Q: What is the target?

A: It is an SMI1/KNR4 family protein from Pseudoteredinibacter, possibly just one domain of it. The structures and binding effects here are all computed estimates that experiments would have to confirm.

Q: The target's sequence is: MALNEDFEEVLEALQEIAERVPVPLDLPEHDDLVDIEEAILLPIPPIYRDFLLHASDLIIGSLEPATAADPSSHSYLADMAPEAWQRGLSRELLPICPCPEGYYAVNQDDEIVLWHFDGNTEEAAESIWHWARDIWANS

The starting design, a 66-residue minibinder, is: MSREELYRLIYRYIRRHIKSDEDDKLAEAYYEFLKENGWLDGETLEDVKELILEAKAEFRREKAAQ

Modelled complex:
């Protein structure tokens, strides 16, 4: 599935700043995402799915967003989501990235919120690609 | 780079991607990467392999504690 032209520009910018790594990280395949959806019983919203498919192999800054290719990874989405829900994140939200205050998470309209461990929620970005451009890239 | 800084860097990568078929091939890739960046201070390939094995063990202990 082709990535939106505006998001392709964000992806290219992220790739320019990403850390070089000794062994390339894997991107997930579609079947990896199906496995995650079956494990968590919640569909992955379309724009988040595109992010996982194209950008989840990147290492940028201090924030470590979810990954989908390696079930043994510390950031594997199927482990992250139940942990976030157990800590109080709404079951209707999917986490995209832990942070010191709580979790960045995506709603069913593909918008990003910052859910604080104290229970407060605030808007963070219009999409995960805006979050990646404005927050992740500067982390 | 200090030995502690080097270990933390190796751990940063290992915890994100632990799938590796062979530790020797992994050690070679990490050694060449660290050498290219000028981050080795006398460490040998065997030293890097030992750090990788230690990093994998630390990560497995952390996963088991969760």

Where do they meet?

A: Mostly on the target's loops: a stretch from Glu19 to Leu25, another around Ile59, Gly61 and Glu64, and a third from Asp70 to Ser75. The site mixes nonpolar patches with acidic side chains. The binder has three helices and approaches with the first helix, the loop after it, and side chains from the other two.

Q: The first trial swaps the binder's Leu45 to Val. Does that compromise binding?

A: Yes, the prediction puts it below the starting design, which remains the incumbent, or best design so far. Position 45 is in the third helix, and neither side chain keeps steady contact with the target. Elsewhere, the binder's Tyr13 trades hydrogen bonds to the target's Glu19 and Arg20 for one to the Val23 backbone, and leaves Ile59. Valine is less suited to helices, so the effect may travel through the fold.

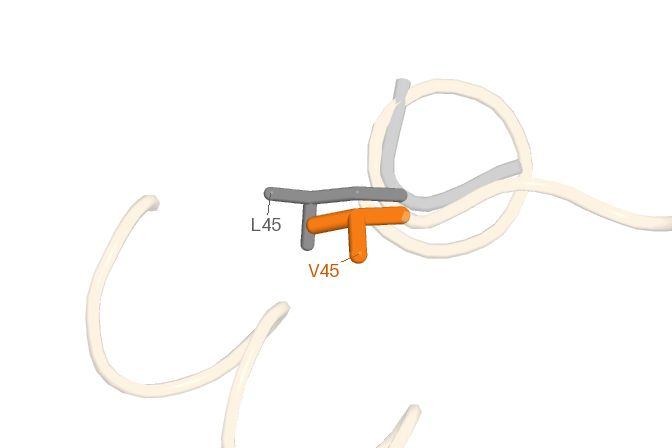
Leu45 to Val, with the old side chain gray and the new one orange; target residues, blue in the close-ups, are too distant to appear here. Throughout, dashed lines are the polar contacts of just the one model drawn; the text counts only contacts that most of the models share.

Q: Summarise the binding consequence of Tyr30 to Phe.

A: Predicted binding is reduced. Tyr30, in the binder's second helix, rests against the target's Pro22 and Val23. Phenylalanine lacks only the hydroxyl, yet keeps just Pro22, and the binder's Tyr13 rearranges as in the previous trial. The full length of tyrosine seems useful for covering this patch.

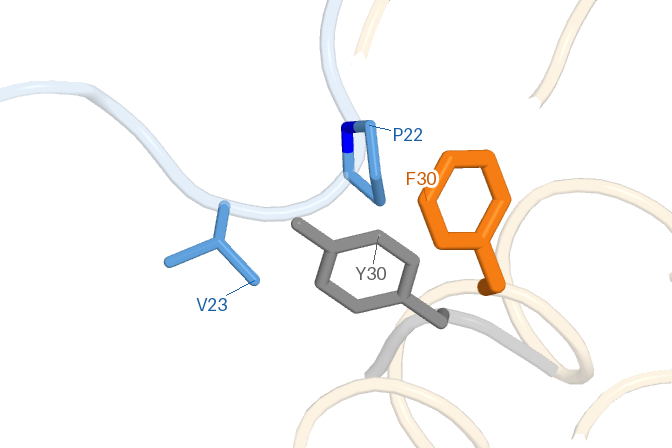
Tyr30 to Phe, beside the target's Pro22 and Val23.

Q: With Phe33 changed to Trp, does the binder hold on as well as before?

A: No, its modelled hold is far weaker. Phe33, also in the second helix, lies across the target's Arg20, Val21 and Pro22. Tryptophan meets only Pro22, and the binder's Tyr13 loses its own contact with that proline. The larger ring probably fits poorly and disturbs its neighbour.

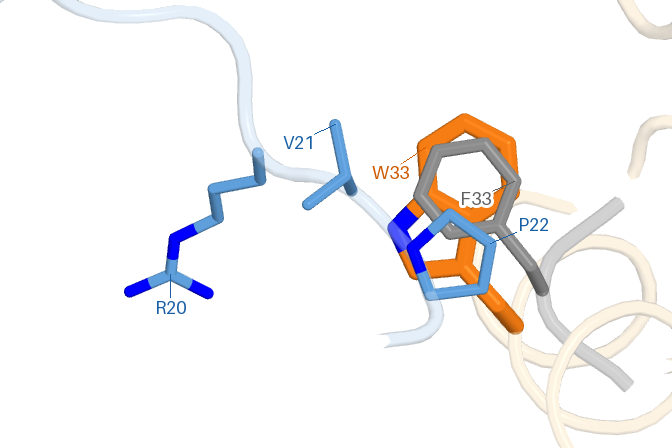
Phe33 to Trp, with the target's Arg20, Val21 and Pro22.

Q: Does Tyr30 to Ala loosen the binder's hold?

A: Yes, the computed hold drops sharply. Alanine's methyl group only grazes the target's Pro22 and Val23, and new salt bridges elsewhere do not make up the loss. Since phenylalanine costs less at this position, the ring appears to supply much of the useful packing.

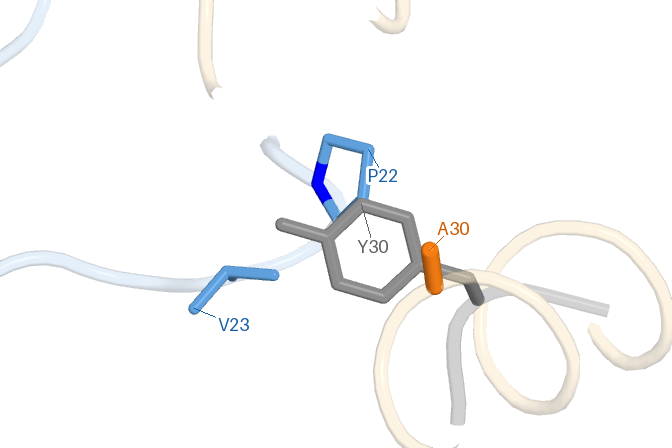
Tyr30 to Ala, next to the target's Pro22 and Val23.

Q: Is the Tyr13 to Ile variant a stronger binder?

A: No, it is predicted to be weaker. From the first helix, Tyr13 packs against the target's Glu19, Val21, Pro22 and Ile59, and hydrogen bonds to Glu19 and the Arg20 backbone. Isoleucine retains only Val21, and the binder's Arg12 loses its bond to the target's Gly61 backbone. A short nonpolar side chain apparently cannot replace a broad ring with a polar tip.

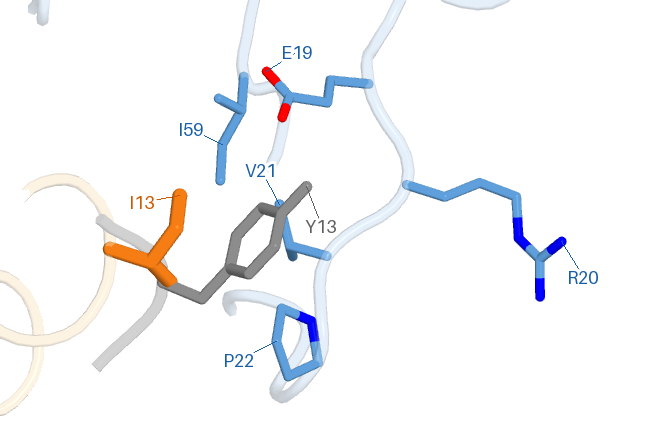
Tyr13 to Ile, among the target's Glu19, Arg20, Val21, Pro22 and Ile59.

Q: Does Arg15 to Met compromise binding relative to the incumbent?

A: No, it is a predicted improvement and becomes the incumbent. Arg15, in the first helix, forms a salt bridge with the target's Glu64 and both packs against and hydrogen bonds to His74. Methionine gives up the salt bridge and the side-chain hydrogen bond, but keeps the packing and the bonds made by its backbone. Meanwhile the binder's Lys19 and Lys63 gain salt bridges with the target's Asp79 and Glu83. A slimmer chain may settle better beside His74, though the local contacts alone do not explain the gain.

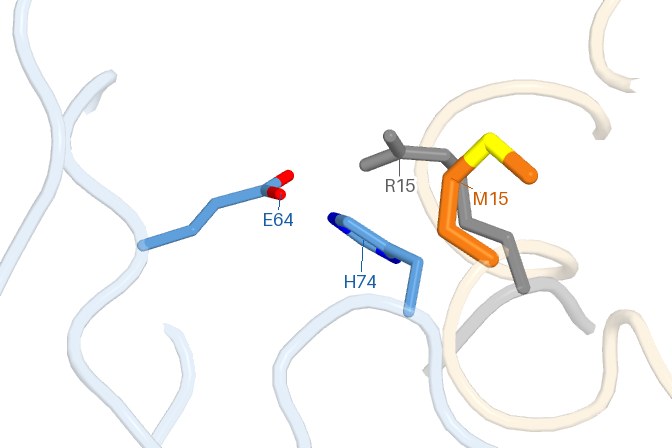
Arg15 to Met, with the target's Glu64 and His74.

Q: What is the binding consequence of adding Arg16 to Tyr?

A: Binding is enhanced in the prediction, so the design with Met15 and Tyr16 takes over. In the previous incumbent, Arg16, near the end of the first helix, touches the target's Leu25 and Ile59 and pairs with Glu64. Tyrosine loses that salt bridge but packs against Leu25, Ile59, Glu64 and His74. A rigid ring spanning these loops seems worth more than the charge.

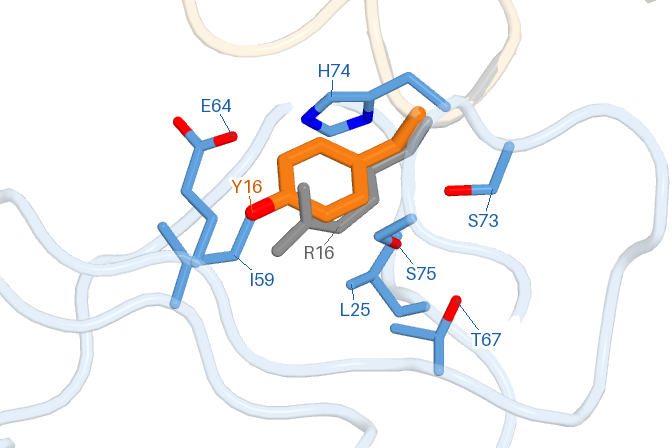
Arg16 to Tyr, surrounded by target residues including Leu25, Ile59, Glu64 and His74.

Q: After swapping Arg12 to Thr, does the binder still hold on as well?

A: No, it is expected to hold less well. Arg12 reaches from the first helix to form a salt bridge with the target's Glu19 and a hydrogen bond with the Gly61 backbone. Threonine, short and uncharged, makes no lasting contact. This position probably needs both reach and positive charge.

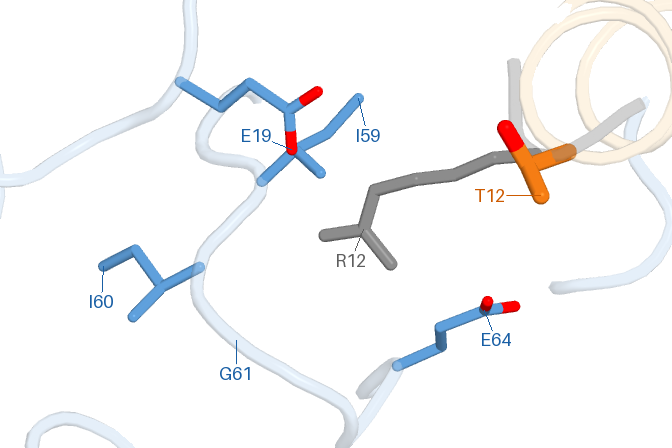
Arg12 to Thr, near the target's Glu19, Ile59, Gly61 and Glu64.

Q: Does Lys19 to Gly reduce the hold?

A: No, the predicted hold is about the same, and the incumbent stays. Lys19, in the loop after the binder's first helix, packs against the target's Ser72 and pairs with Asp79. Glycine loses both interactions but preserves the backbone-to-backbone hydrogen bond with Ser72. The side chain seems to add little, perhaps because a salt bridge exposed to water often yields little net gain.

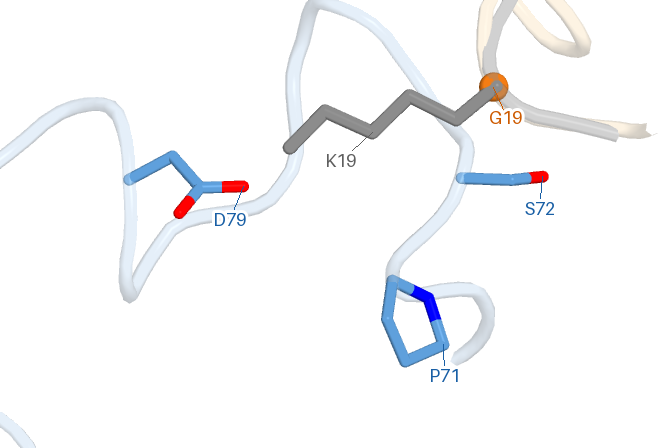
Lys19 to Gly, with the target's Pro71, Ser72 and Asp79.

Q: Does Phe33 to Asn make a stronger binder?

A: No, a far weaker one by the computed estimate. Asparagine keeps the target's Pro22 but loses Arg20 and Val21. The binder's Trp39 now touches Pro22, without rescuing the design. A small polar amide is probably a poor cover for this largely nonpolar surface.

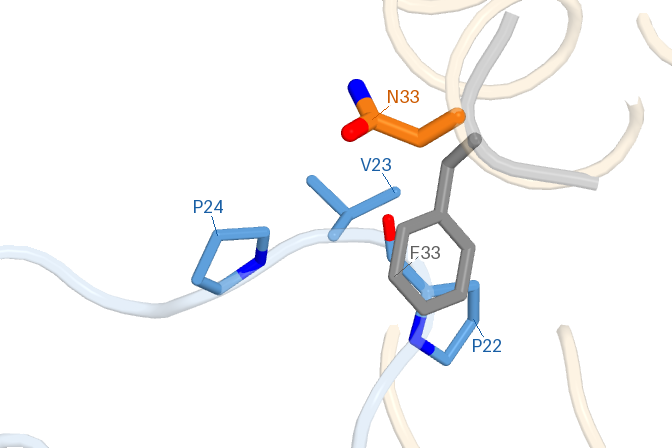
Phe33 to Asn, with the old binder laid onto the new pose, beside the target's Pro22, Val23 and Pro24.

Q: Does Tyr16 to Asn compromise binding?

A: Yes, the predicted loss is large. Asparagine reaches the target's Leu25 but leaves Ile59, Glu64 and His74. Alongside the arginine result, this suggests that position 16 needs a large side chain to span the gap, with the aromatic ring doing it best among those tried.

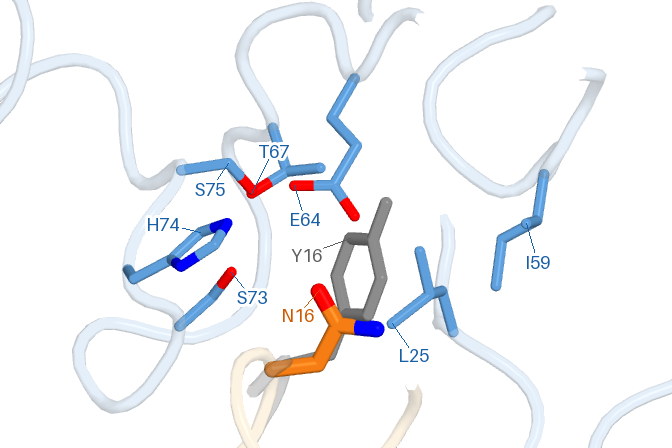
Tyr16 to Asn, amid target residues including Leu25, Ile59, Glu64 and His74.

Q: Summarise what Phe33 to Leu does to binding.

A: It greatly reduces modelled binding. Leucine is nonpolar like phenylalanine, yet it keeps only the target's Pro22, just as tryptophan and asparagine do. Hydrophobicity alone is apparently not enough: the size and flat shape of the phenyl ring seem necessary to reach Arg20 and Val21 too.

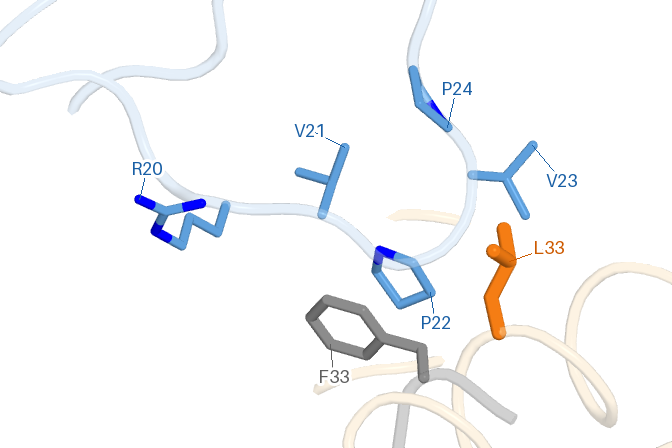
Phe33 to Leu, along the target's stretch from Arg20 to Pro24.

Q: Does the Lys19 to Glu variant hold on as well as the incumbent?

A: Yes, about as well in the prediction, so the incumbent keeps its lysine. Reversing the charge removes the salt bridge with the target's Asp79, while the packing and backbone bond with Ser72 survive. As with glycine, the inference is that this side chain matters little while its backbone stays in place.

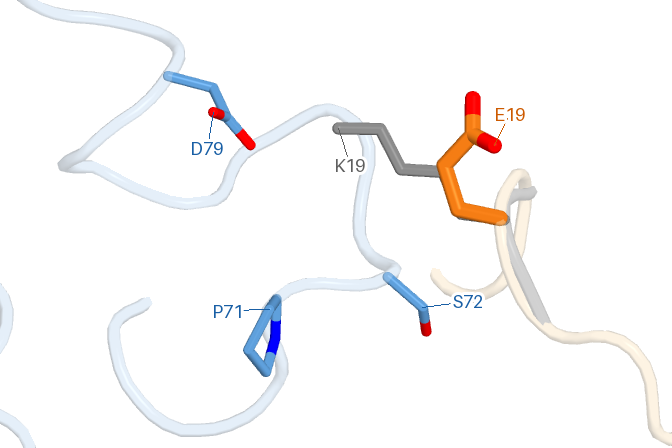
Lys19 to Glu, near the target's Pro71, Ser72 and Asp79.

Q: Does His17 to Asn weaken the hold?

A: Yes, the computed hold is much weaker. Both side chains, at the end of the binder's first helix, touch the target's Val23, so the losses lie next door. The binder's Met15 loses its backbone-to-backbone bond with the target's His74, and the binder's Ile18 loses both its backbone bond with Ser72 and its packing against His74. Histidine may hold this turn in a shape that lets its neighbours meet the target's loop.

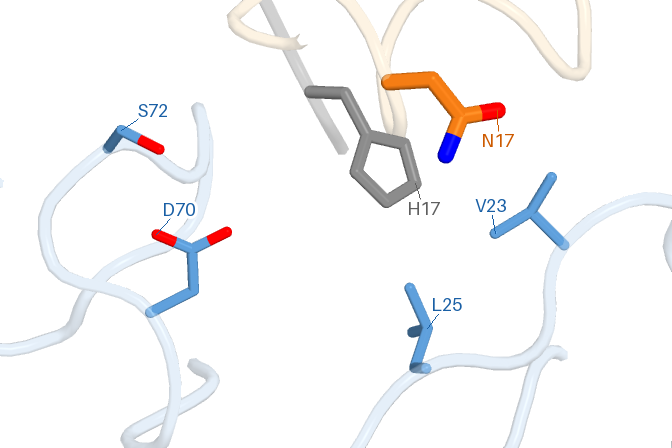
His17 to Asn, with the target's Val23, Leu25, Asp70 and Ser72.

Q: Is the Arg12 to His variant a stronger binder?

A: No, predicted binding is weaker. Histidine only brushes the target's Glu19, Ile59 and Glu64, replacing neither the salt bridge nor the bond to Gly61. The binder's Tyr13 also loses its hydrogen bond to Glu19. Histidine is shorter than arginine and mostly neutral, which fits the reading from threonine.

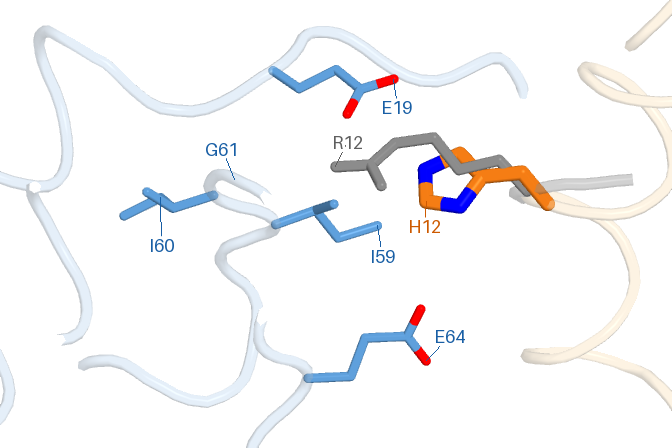
Arg12 to His, near the target's Glu19, Ile59, Gly61 and Glu64.

Q: Does Phe59 to Leu compromise binding?

A: Yes, severely, according to the prediction. The binder's Phe59 extends from the third helix to the target's His74, and leucine has no stable contact there. A new salt bridge between the binder's Glu36 and the target's Arg20 does not compensate. The ring probably supplies the reach and flat face needed to enclose His74.

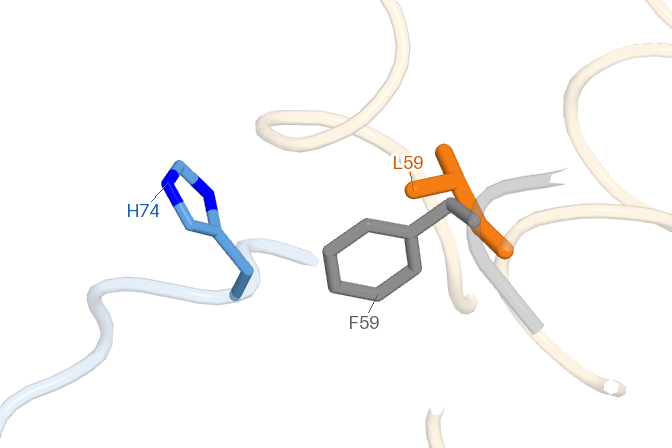
Phe59 to Leu, beside the target's His74.

Q: What is the binding consequence of Met15 to Lys?

A: Predicted binding is enhanced, and this becomes the incumbent. Lysine keeps methionine's packing and backbone hydrogen bonds with the target's His74, and restores a salt bridge with Glu64. Charge cannot be the whole explanation, since arginine has that bridge and fares worse than methionine in the earlier design. Lysine may combine a slim chain that fits beside His74 with a tip that suits the acid.

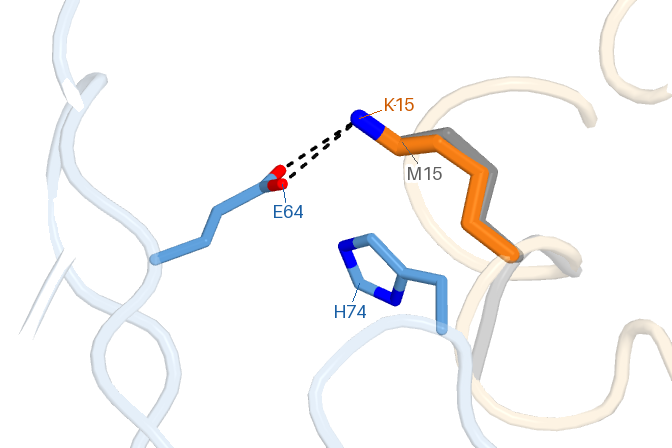
Met15 to Lys, with the target's Glu64 and His74.

Q: Which design is best overall?

A: The one carrying Arg15 to Lys, reached through methionine, and Arg16 to Tyr. It is predicted to bind far better than the start, and its interface is modelled with confidence. Its sequence is: MSREELYRLIYRYIKYHIKSDEDDKLAEAYYEFLKENGWLDGETLEDVKELILEAKAEFRREKAAQ

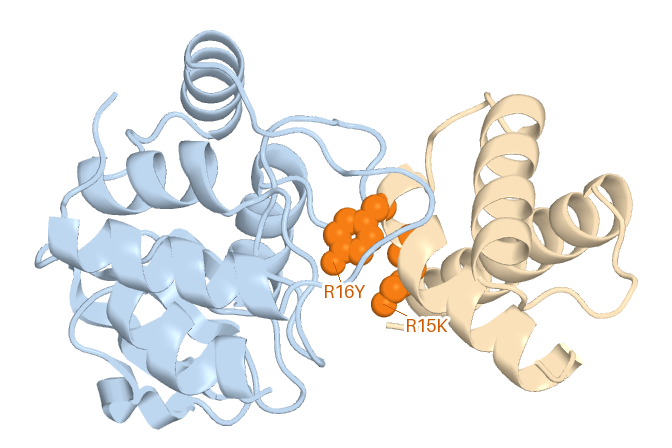
The final complex, with the target pale blue, the binder pale orange and the side chains that differ from the start as orange spheres.

Q: So what does this target want from a binder?

A: The predictions favor aromatic cover for the target's Arg20 to Val23 stretch, supplied by the binder's Tyr13, Tyr30 and Phe33. They also favor enclosing the target's His74 with Tyr16, which reaches Leu25 and Ile59 as well, and Phe59. Long, positive side chains suit two binder positions: Arg12 for the target's Glu19 and Gly61, and Lys15 for Glu64. The binder's His17 appears to support the backbone pairing with the target's Ser72 and His74, while position 19 tolerates glycine or a reversed charge.

The predictions argue against shrinking those aromatic residues, enlarging Phe33 to tryptophan, shortening Arg12, or replacing His17 with asparagine. Even Leu45, away from the interface, fares worse as valine. Salt bridges are best judged individually, because here a close fit often seems to matter more than another pair of charges.